The target is an acetyltransferase (GNAT) family protein from Paraliobacillus.

Target sequence: MHDIFSISKATVDEAEYLVAVQVKAFQIDVAICGEGPPGYDSVDRQVEIIKSHLYYKITDENTIIGGFYLSRLDSGKYELIRLFVDPAYQRMGIGTMVLNYIEETFNDLEILELQASDFRKDNHAFYEKRGFSKVGEVQYAKDSFSYKYQKCSIQQI

Starting minibinder: MEEDPDFRFFITKDEEEFEKKKERLKERFEELEKQGKVKKIKFYIYRNKKGDLVLQAYLYFKE

This is the structural model for those sequences.
Amino acid sequence: MHDIFSISKATVDEAEYLVAVQVKAFQIDVAICGEGPPGYDSVDRQVEIIKSHLYYKITDENTIIGGFYLSRLDSGKYELIRLFVDPAYQRMGIGTMVLNYIEETFNDLEILELQASDFRKDNHAFYEKRGFSKVGEVQYAKDSFSYKYQKCSIQQI
Amino acid sequence: MEEDPDFRFFITKDEEEFEKKKERLKERFEELEKQGKVKKIKFYIYRNKKGDLVLQAYLYFKE
Repeated sequence: MHDIFSISKATVDEAEYLVAVQVKAFQIDVAICGEGPPGYDSVDRQVEIIKSHLYYKITDENTIIGGFYLSRLDSGKYELIRLFVDPAYQRMGIGTMVLNYIEETFNDLEILELQASDFRKDNHAFYEKRGFSKVGEVQYAKDSFSYKYQKCSIQQI
Repeated sequence: MEEDPDFRFFITKDEEEFEKKKERLKERFEELEKQGKVKKIKFYIYRNKKGDLVLQAYLYFKE
């Protein structure tokens, strides 16, 4: 039974735990295309990202079970660069809550952009159901590419 | 610099579990308010399309 989930800023001393979760979350990527996304298994790289990006941890009580990070590209335009969740916690609505947090937290957000690997059809369906539209493709290996998605947000309450 | 809010959430079909967790979270927030550190709290409670009970709470702290 899982408890109450939390989202809060990550700190550099948490990098090793964030790497541990990324290694689990991206096992399927390694199995399919031979590698995970850039820096997923490097503590030093994750420390650098925590210092330079908007990086958040997802926790179940005191246990880090996921994370995500963004960068601001332009006024009102953000890129969700990575979102990862421990496989044991997937399909529990955490991804939707991450998107809700982003839209609440960044009140100047007009466009949210991200990439989803072509082989992760579950991710395509997830983002499309939540108002993202495919706007392009990005090649990252000979037979592998990502879809680029955007969601335009104009909801302010 | 404005700080990002802390966020708490849970999703369940079980009404008893929902009420227990909601009460536990409210008690925690009351403790934080008593400490004088809280600027505001936003709550959202609803059922999603699958019929699950959803609670989302955003906690904004004073600088």

Every structure and outcome here comes from a computed prediction of the interface, not from a measurement.

## Leucine at 9, histidine at 42

How should a binder with Phe9→Leu and Lys42→His rank against the starting design, our first incumbent? Far below it, by prediction. Phe9, on the binder's first strand, pairs its backbone with target Phe5 and nestles against that residue, Ile7, Ile94 and Met97. Lys42, on the second strand, forms a salt bridge with target Glu104. The mutant cannot be placed reliably, and either the lost ring or the weakened charge could be responsible.

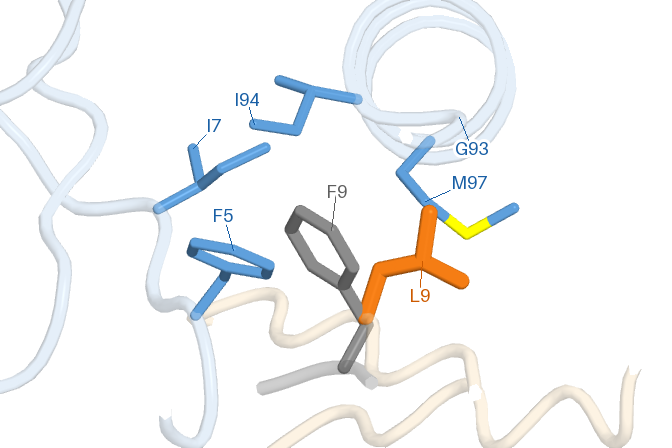
Phe9→Leu laid onto the earlier pose near target Phe5, Ile7, Ile94 and Met97, with the old side chain gray, the new one orange and target residues blue. In every panel, a dashed line is a polar contact in that particular model; the text counts only contacts that most of the models share.

## Valine at 9, isoleucine at 25

Do Phe9→Val and Leu25→Ile make a better, worse or equivalent binder? A far worse one is predicted, with no dependable pose. Valine may cover too little of Phe9's hydrophobic patch. But Leu25, which touches target Ile4 from the binder's helix, also changes, and isoleucine's branching suits helices less well.

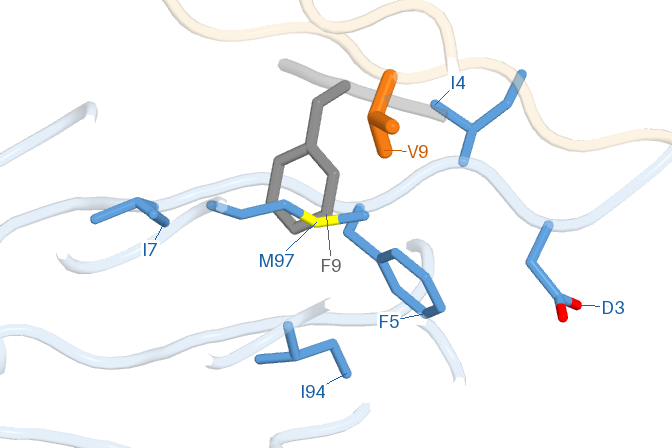
Phe9→Val near target Phe5, Ile7, Ile94 and Met97.

## Serine at 8, lysine at 24

Will Arg8→Ser with Arg24→Lys improve, impair or maintain binding? They likely maintain it. On the binder's first strand, Arg8 hydrogen-bonds to target Ser6, whereas serine only grazes target residues 4 to 6. In the helix, Arg24 just brushes target Ile4, while lysine makes a salt bridge with target Glu61. Loss and gain may cancel, and the incumbent stays.

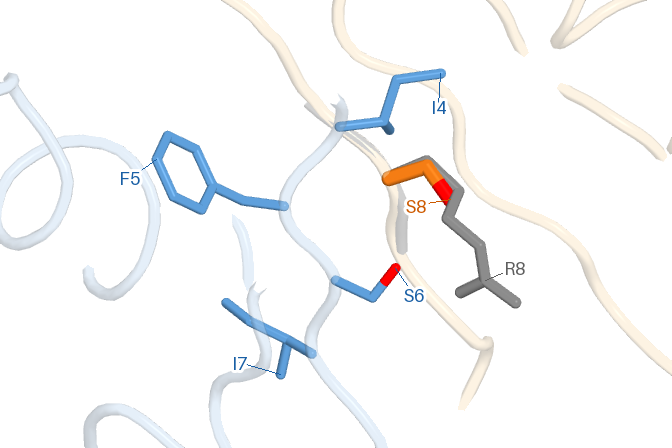
Arg8→Ser beside target Ile4, Phe5 and Ser6.

## Phenylalanine at 58, glutamine at 60

So, Tyr58→Phe and Tyr60→Gln: good idea or bad? Bad, as modelled binding drops sharply. Both sit on the binder's third strand, facing a target helix. Tyr58 hydrogen-bonds to the backbone of target Asn100 and leans on Tyr101 and Glu104, and Tyr60 hydrogen-bonds to that same glutamate. Both bonds are at stake, and with no trustworthy pose we cannot tell which swap matters.

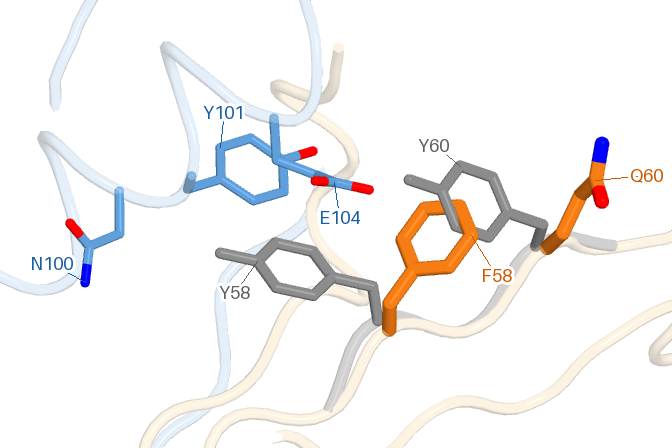
Tyr58→Phe and Tyr60→Gln laid onto the earlier pose near target Asn100, Tyr101 and Glu104.

## Leucine at 58

Is there any penalty for Tyr58→Leu alone? Yes, a large predicted one, and the complex becomes uncertain. Leucine is hydrophobic but shorter and not flat, so it probably cannot reproduce the ring's broad contact with target Tyr101 and Glu104.

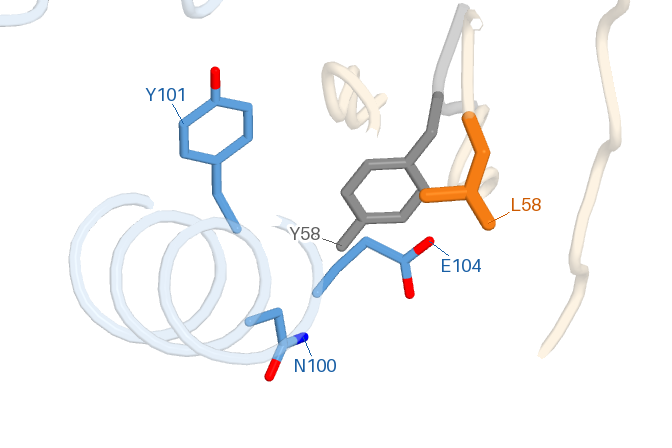
Tyr58→Leu laid onto the earlier pose beside target Asn100, Tyr101 and Glu104.

## Tyrosine at 8, phenylalanine at 58

Where does the mutant with Arg8→Tyr and Tyr58→Phe rank? Above the incumbent in predicted binding, so both swaps carry forward. Tyr8 trades the hydrogen bond to target Ser6 for contact with both Ile4 and Ser6. Phe58 gives up the bond to target Asn100 but still rests against Tyr101 and Glu104. Elsewhere, binder Ile11 and Val54 lose touch with target Gly93 and Met97, respectively.

Neither swap can claim the gain alone. Still, the hydroxyl at 58 looks dispensable, which casts suspicion on Tyr60→Gln in the earlier pair.

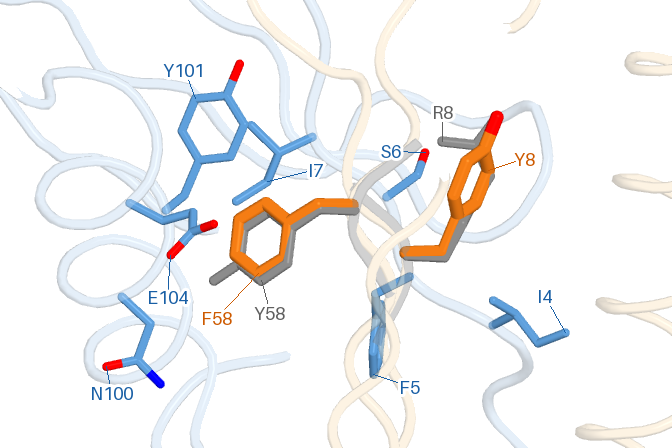
Arg8→Tyr and Tyr58→Phe with target Ile4, Ser6, Tyr101 and Glu104.

## Leucine at 9, alanine at 56

Is the binder better, worse or equivalent with Phe9→Leu and Gln56→Ala? Much worse, the prediction says, and no clear pose emerges. Gln56, on the third strand, touches target Met97 and hydrogen-bonds to Asn100, and alanine is too short for that work. Phe9 also touches that methionine, so the pair may uncover it from two sides.

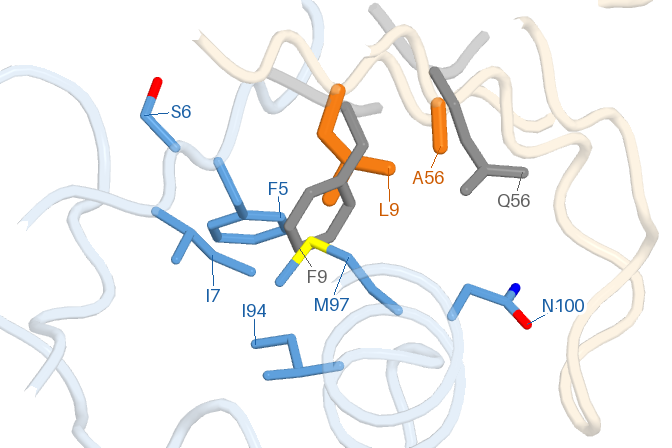
Phe9→Leu and Gln56→Ala around target Phe5, Ile94, Met97 and Asn100.

## Tyrosine at 9

Would you expect Phe9→Tyr to improve, impair or maintain binding? It likely impairs it severely, leaving the binder's placement unresolved. The only addition is a hydroxyl at the ring's tip. Among target Phe5, Ile7, Ile94 and Met97, that group may find neither room nor a hydrogen-bond partner.

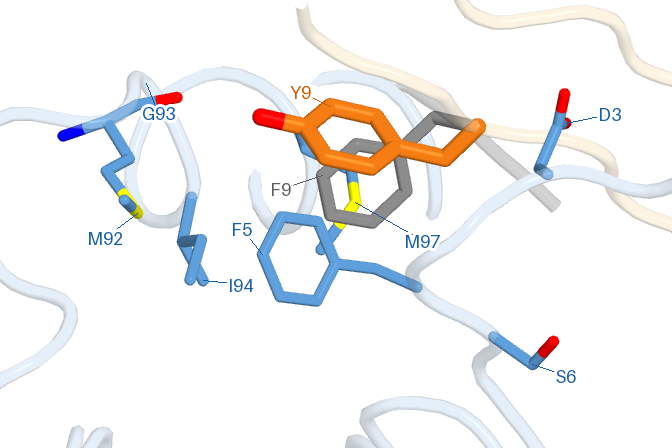
Phe9→Tyr near target Phe5, Gly93, Ile94 and Met97.

## Arginine at 21 and 58

How about Lys21→Arg with Phe58→Arg, good for binding or bad? Bad: predicted affinity falls steeply, and the pose is in doubt. Lys21, in the binder's helix, hydrogen-bonds to the backbone of target His2 and touches Asp3 and Ile4. That swap preserves charge, while the other replaces the ring beside target Tyr101 with a flexible, charged chain. The second seems the harsher change, despite nearby target Glu104, but it is not isolated.

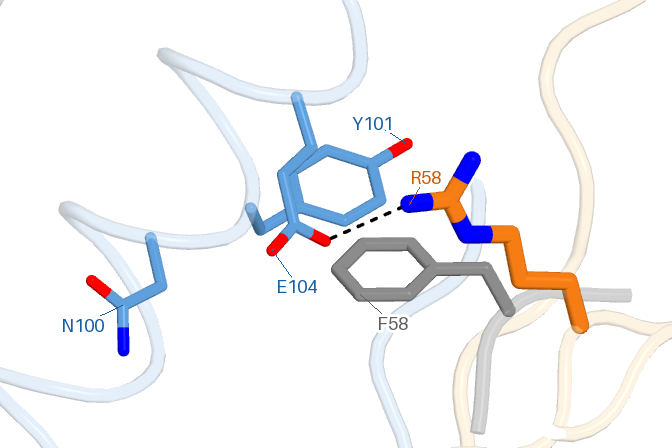
Phe58→Arg beside target Asn100, Tyr101 and Glu104.

## Methionine at 7, glutamine at 9

Do Phe7→Met and Phe9→Gln carry a binding penalty? None is predicted, and no bonus either, so the incumbent stays. On the first strand, Met7 keeps Phe7's backbone pairing with target Ile7 and its contacts with Ile7, Met97 and Tyr101. Gln9 still pairs with target Phe5, but its side chain retains only Met97.

Elsewhere, binder Asp6, Leu25 and Tyr44 gain contacts with target Ser8, Ile4 and Glu104, respectively, while binder Lys21 leaves Ile4 and Arg24 loses its salt bridges. The binder can evidently dock without a ring at 9, though an even result may hide opposing effects.

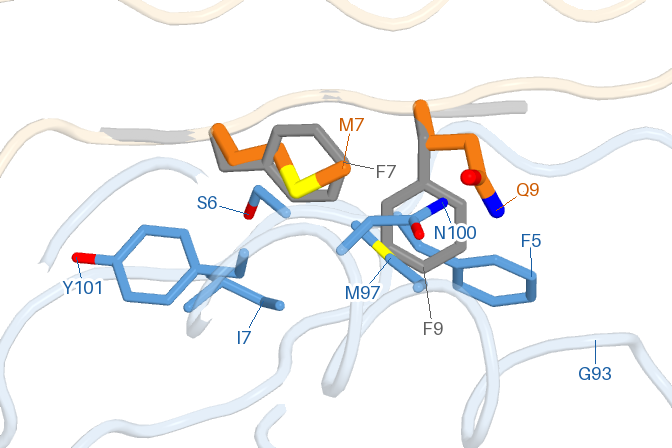
Phe7→Met and Phe9→Gln with target Phe5, Ile7, Met97 and Tyr101.

## Alanine at 5

How does the Pro5→Ala mutant compare with the incumbent? It is predicted to rank far below, without a settled pose. Pro5, in the loop before the binder's first strand, touches target Thr105 and makes a backbone hydrogen bond to Tyr101. Alanine could in principle keep that bond, so proline's rigidity may be what holds the loop in position.

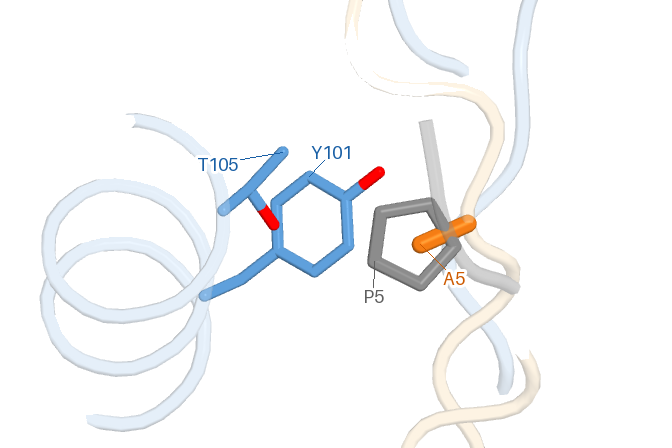
Pro5→Ala beside target Tyr101 and Thr105.

## Asparagine at 7, isoleucine at 46

Better, worse or equivalent with Phe7→Asn and Tyr46→Ile? Far worse in the modelling, which finds no convincing complex. Asparagine brings a short polar group to the greasy surface of target Ile7, Met97 and Tyr101, a plausible mismatch. Tyr46, on the second strand, only skims target Met97 and Asn100, though its replacement could also contribute.

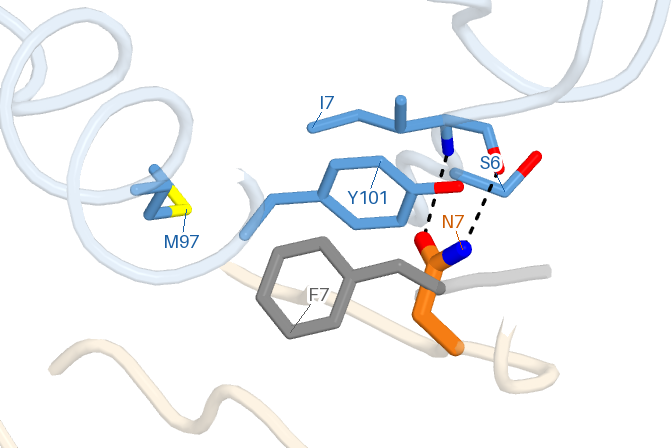
Phe7→Asn near target Ile7, Met97 and Tyr101.

## Phenylalanine at 25, methionine at 60

What is your estimate for Leu25→Phe with Tyr60→Met? Binding is likely much impaired, and the docking is unreliable. Methionine cannot replace Tyr60's hydrogen bond to target Glu104. Leu25 now has only faint contact with target Ile4, but a bulkier ring might disturb the binder's helix. Both mutants that replace Tyr60 fare poorly, each with a second swap clouding the cause.

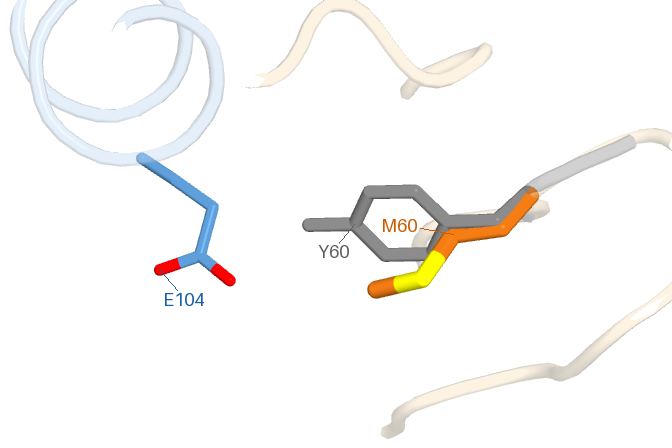
Tyr60→Met laid onto the earlier pose beside target Glu104.

## Glutamine at 24

And Arg24→Gln, good idea or bad? Bad, since predicted binding drops. In the incumbent, Arg24 reaches from the binder's helix to form salt bridges with target Asp3 and Glu61. Neutral glutamine makes no lasting contact, the pose shifts, and binder Tyr8 comes away from target Ile4. Together with the lysine tolerated earlier, this suggests that positive charge helps anchor this edge.

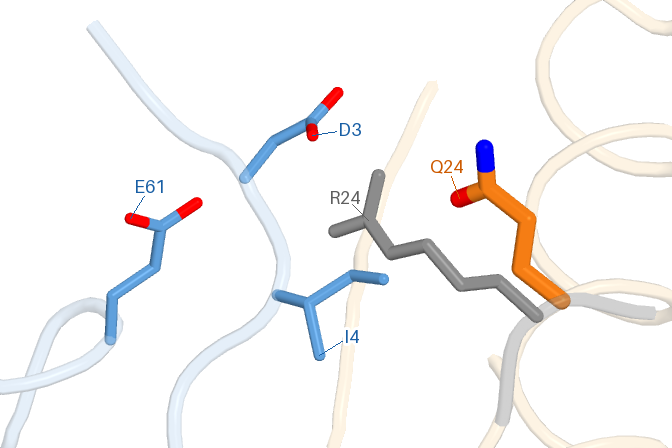
Arg24→Gln near target Asp3, Ile4 and Glu61.

## Methionine at 42, alanine at 58

Any penalty from Lys42→Met and Phe58→Ala? Yes, a heavy one is computed, with no firm placement. Methionine lacks the charge for Lys42's salt bridge to target Glu104, and alanine lacks the ring that lies against Glu104 and Tyr101. Both swaps probably weaken the hold on the same stretch of target helix.

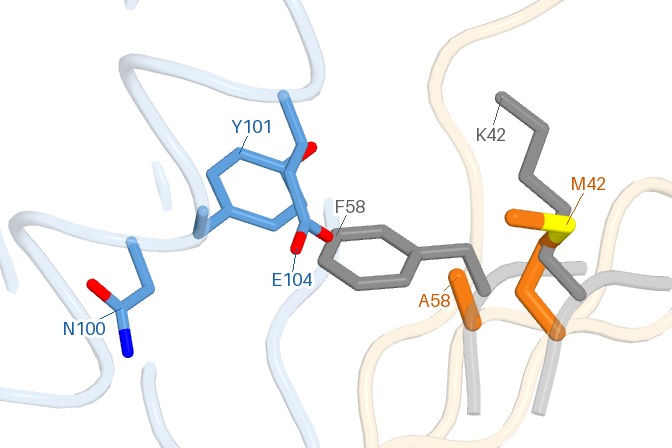
Lys42→Met and Phe58→Ala facing target Asn100, Tyr101 and Glu104.

## Tryptophan at 7

Where should Phe7→Trp stand against the incumbent? Far below it in predicted binding, and its pose cannot be trusted. Phe7 fits against target Ile7, Met97 and Tyr101. Tryptophan's larger, rigid double ring may crowd that space and strain the adjoining backbone pairing.

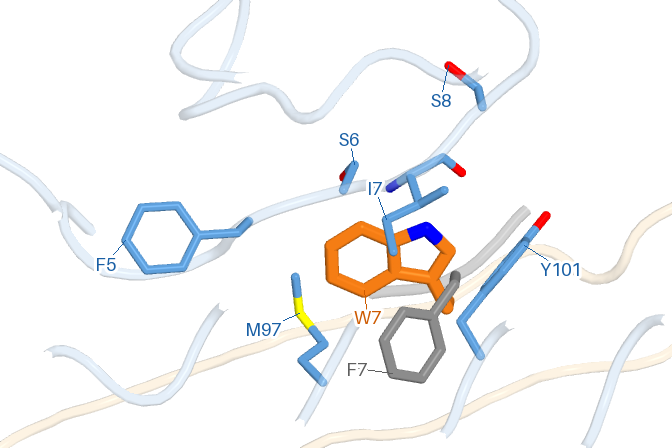
Phe7→Trp among target Ile7, Met97 and Tyr101.

## Methionine at 7

Does Phe7→Met alone give a better, worse or equivalent binder? A far better one is predicted, and it becomes the incumbent. Met7 keeps the same backbone pairing and the same neighbors, target Ile7, Met97 and Tyr101, so its own contacts do not explain the gain.

Its flexibility may let the surfaces settle closer: binder Ile11 and Val54 regain target Gly93 and Met97, and binder Tyr44 hydrogen-bonds to target Glu104. The result also implies that Gln9 cancels this benefit in the earlier double mutant.

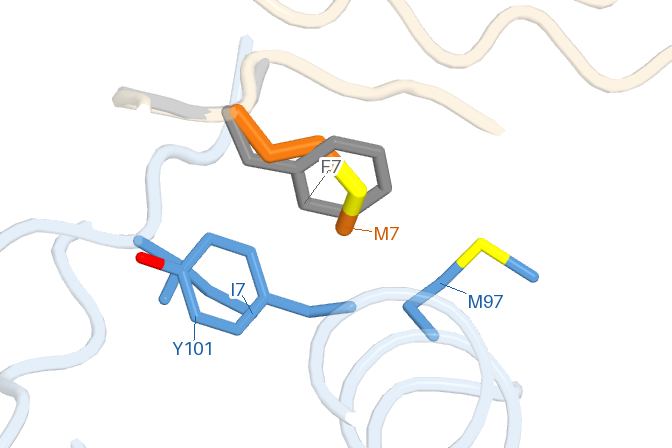
Phe7→Met with target Ile7, Met97 and Tyr101.

## What the target asks of a binder

The best design overall carries Phe7→Met, Arg8→Tyr and Tyr58→Phe. It is predicted to bind far better than the start, with a confidently modelled interface.

Its sequence: MEEDPDMYFFITKDEEEFEKKKERLKERFEELEKQGKVKKIKFYIYRNKKGDLVLQAFLYFKE

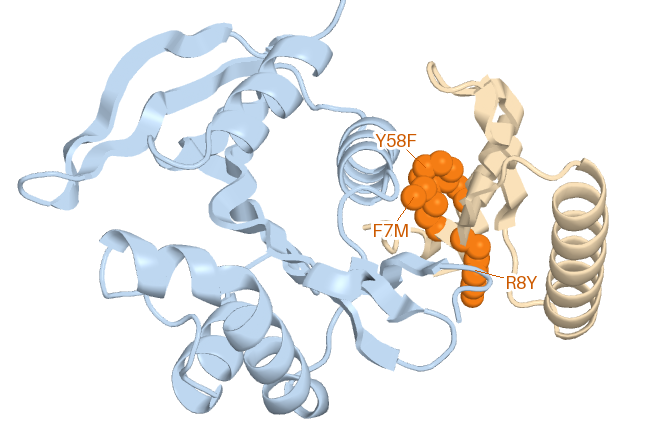
The whole final complex, target pale blue and binder pale orange, with side chains that differ from the start as orange spheres.

The predictions favor a binder strand that pairs with target Phe5 and Ile7 and covers the hydrophobic patch extending to Ile94, Met97 and Tyr101. On the binder, that means flexible, nonpolar methionine at 7, phenylalanine at 9 and a proline at 5 leading into the strand. Tyrosine at 8 suits target Ile4 and Ser6, although its separate contribution is unknown.

Along the target helix, they favor an aromatic ring at binder position 58, with no need for a hydroxyl. Polar partners surround it: binder Lys42, Tyr44 and Tyr60 for target Glu104, and binder Tyr46 and Gln56 for target Asn100, though none is tested alone. A positive side chain at binder position 24 suits target Asp3 and Glu61.

The clearest things to avoid, each a predicted loss on its own, are alanine at 5, tryptophan at 7, tyrosine at 9, glutamine at 24 and leucine at 58. Evidence from paired swaps also argues, less firmly, against leucine, valine or glutamine at 9, asparagine at 7, and removing the binder's partners for target Glu104.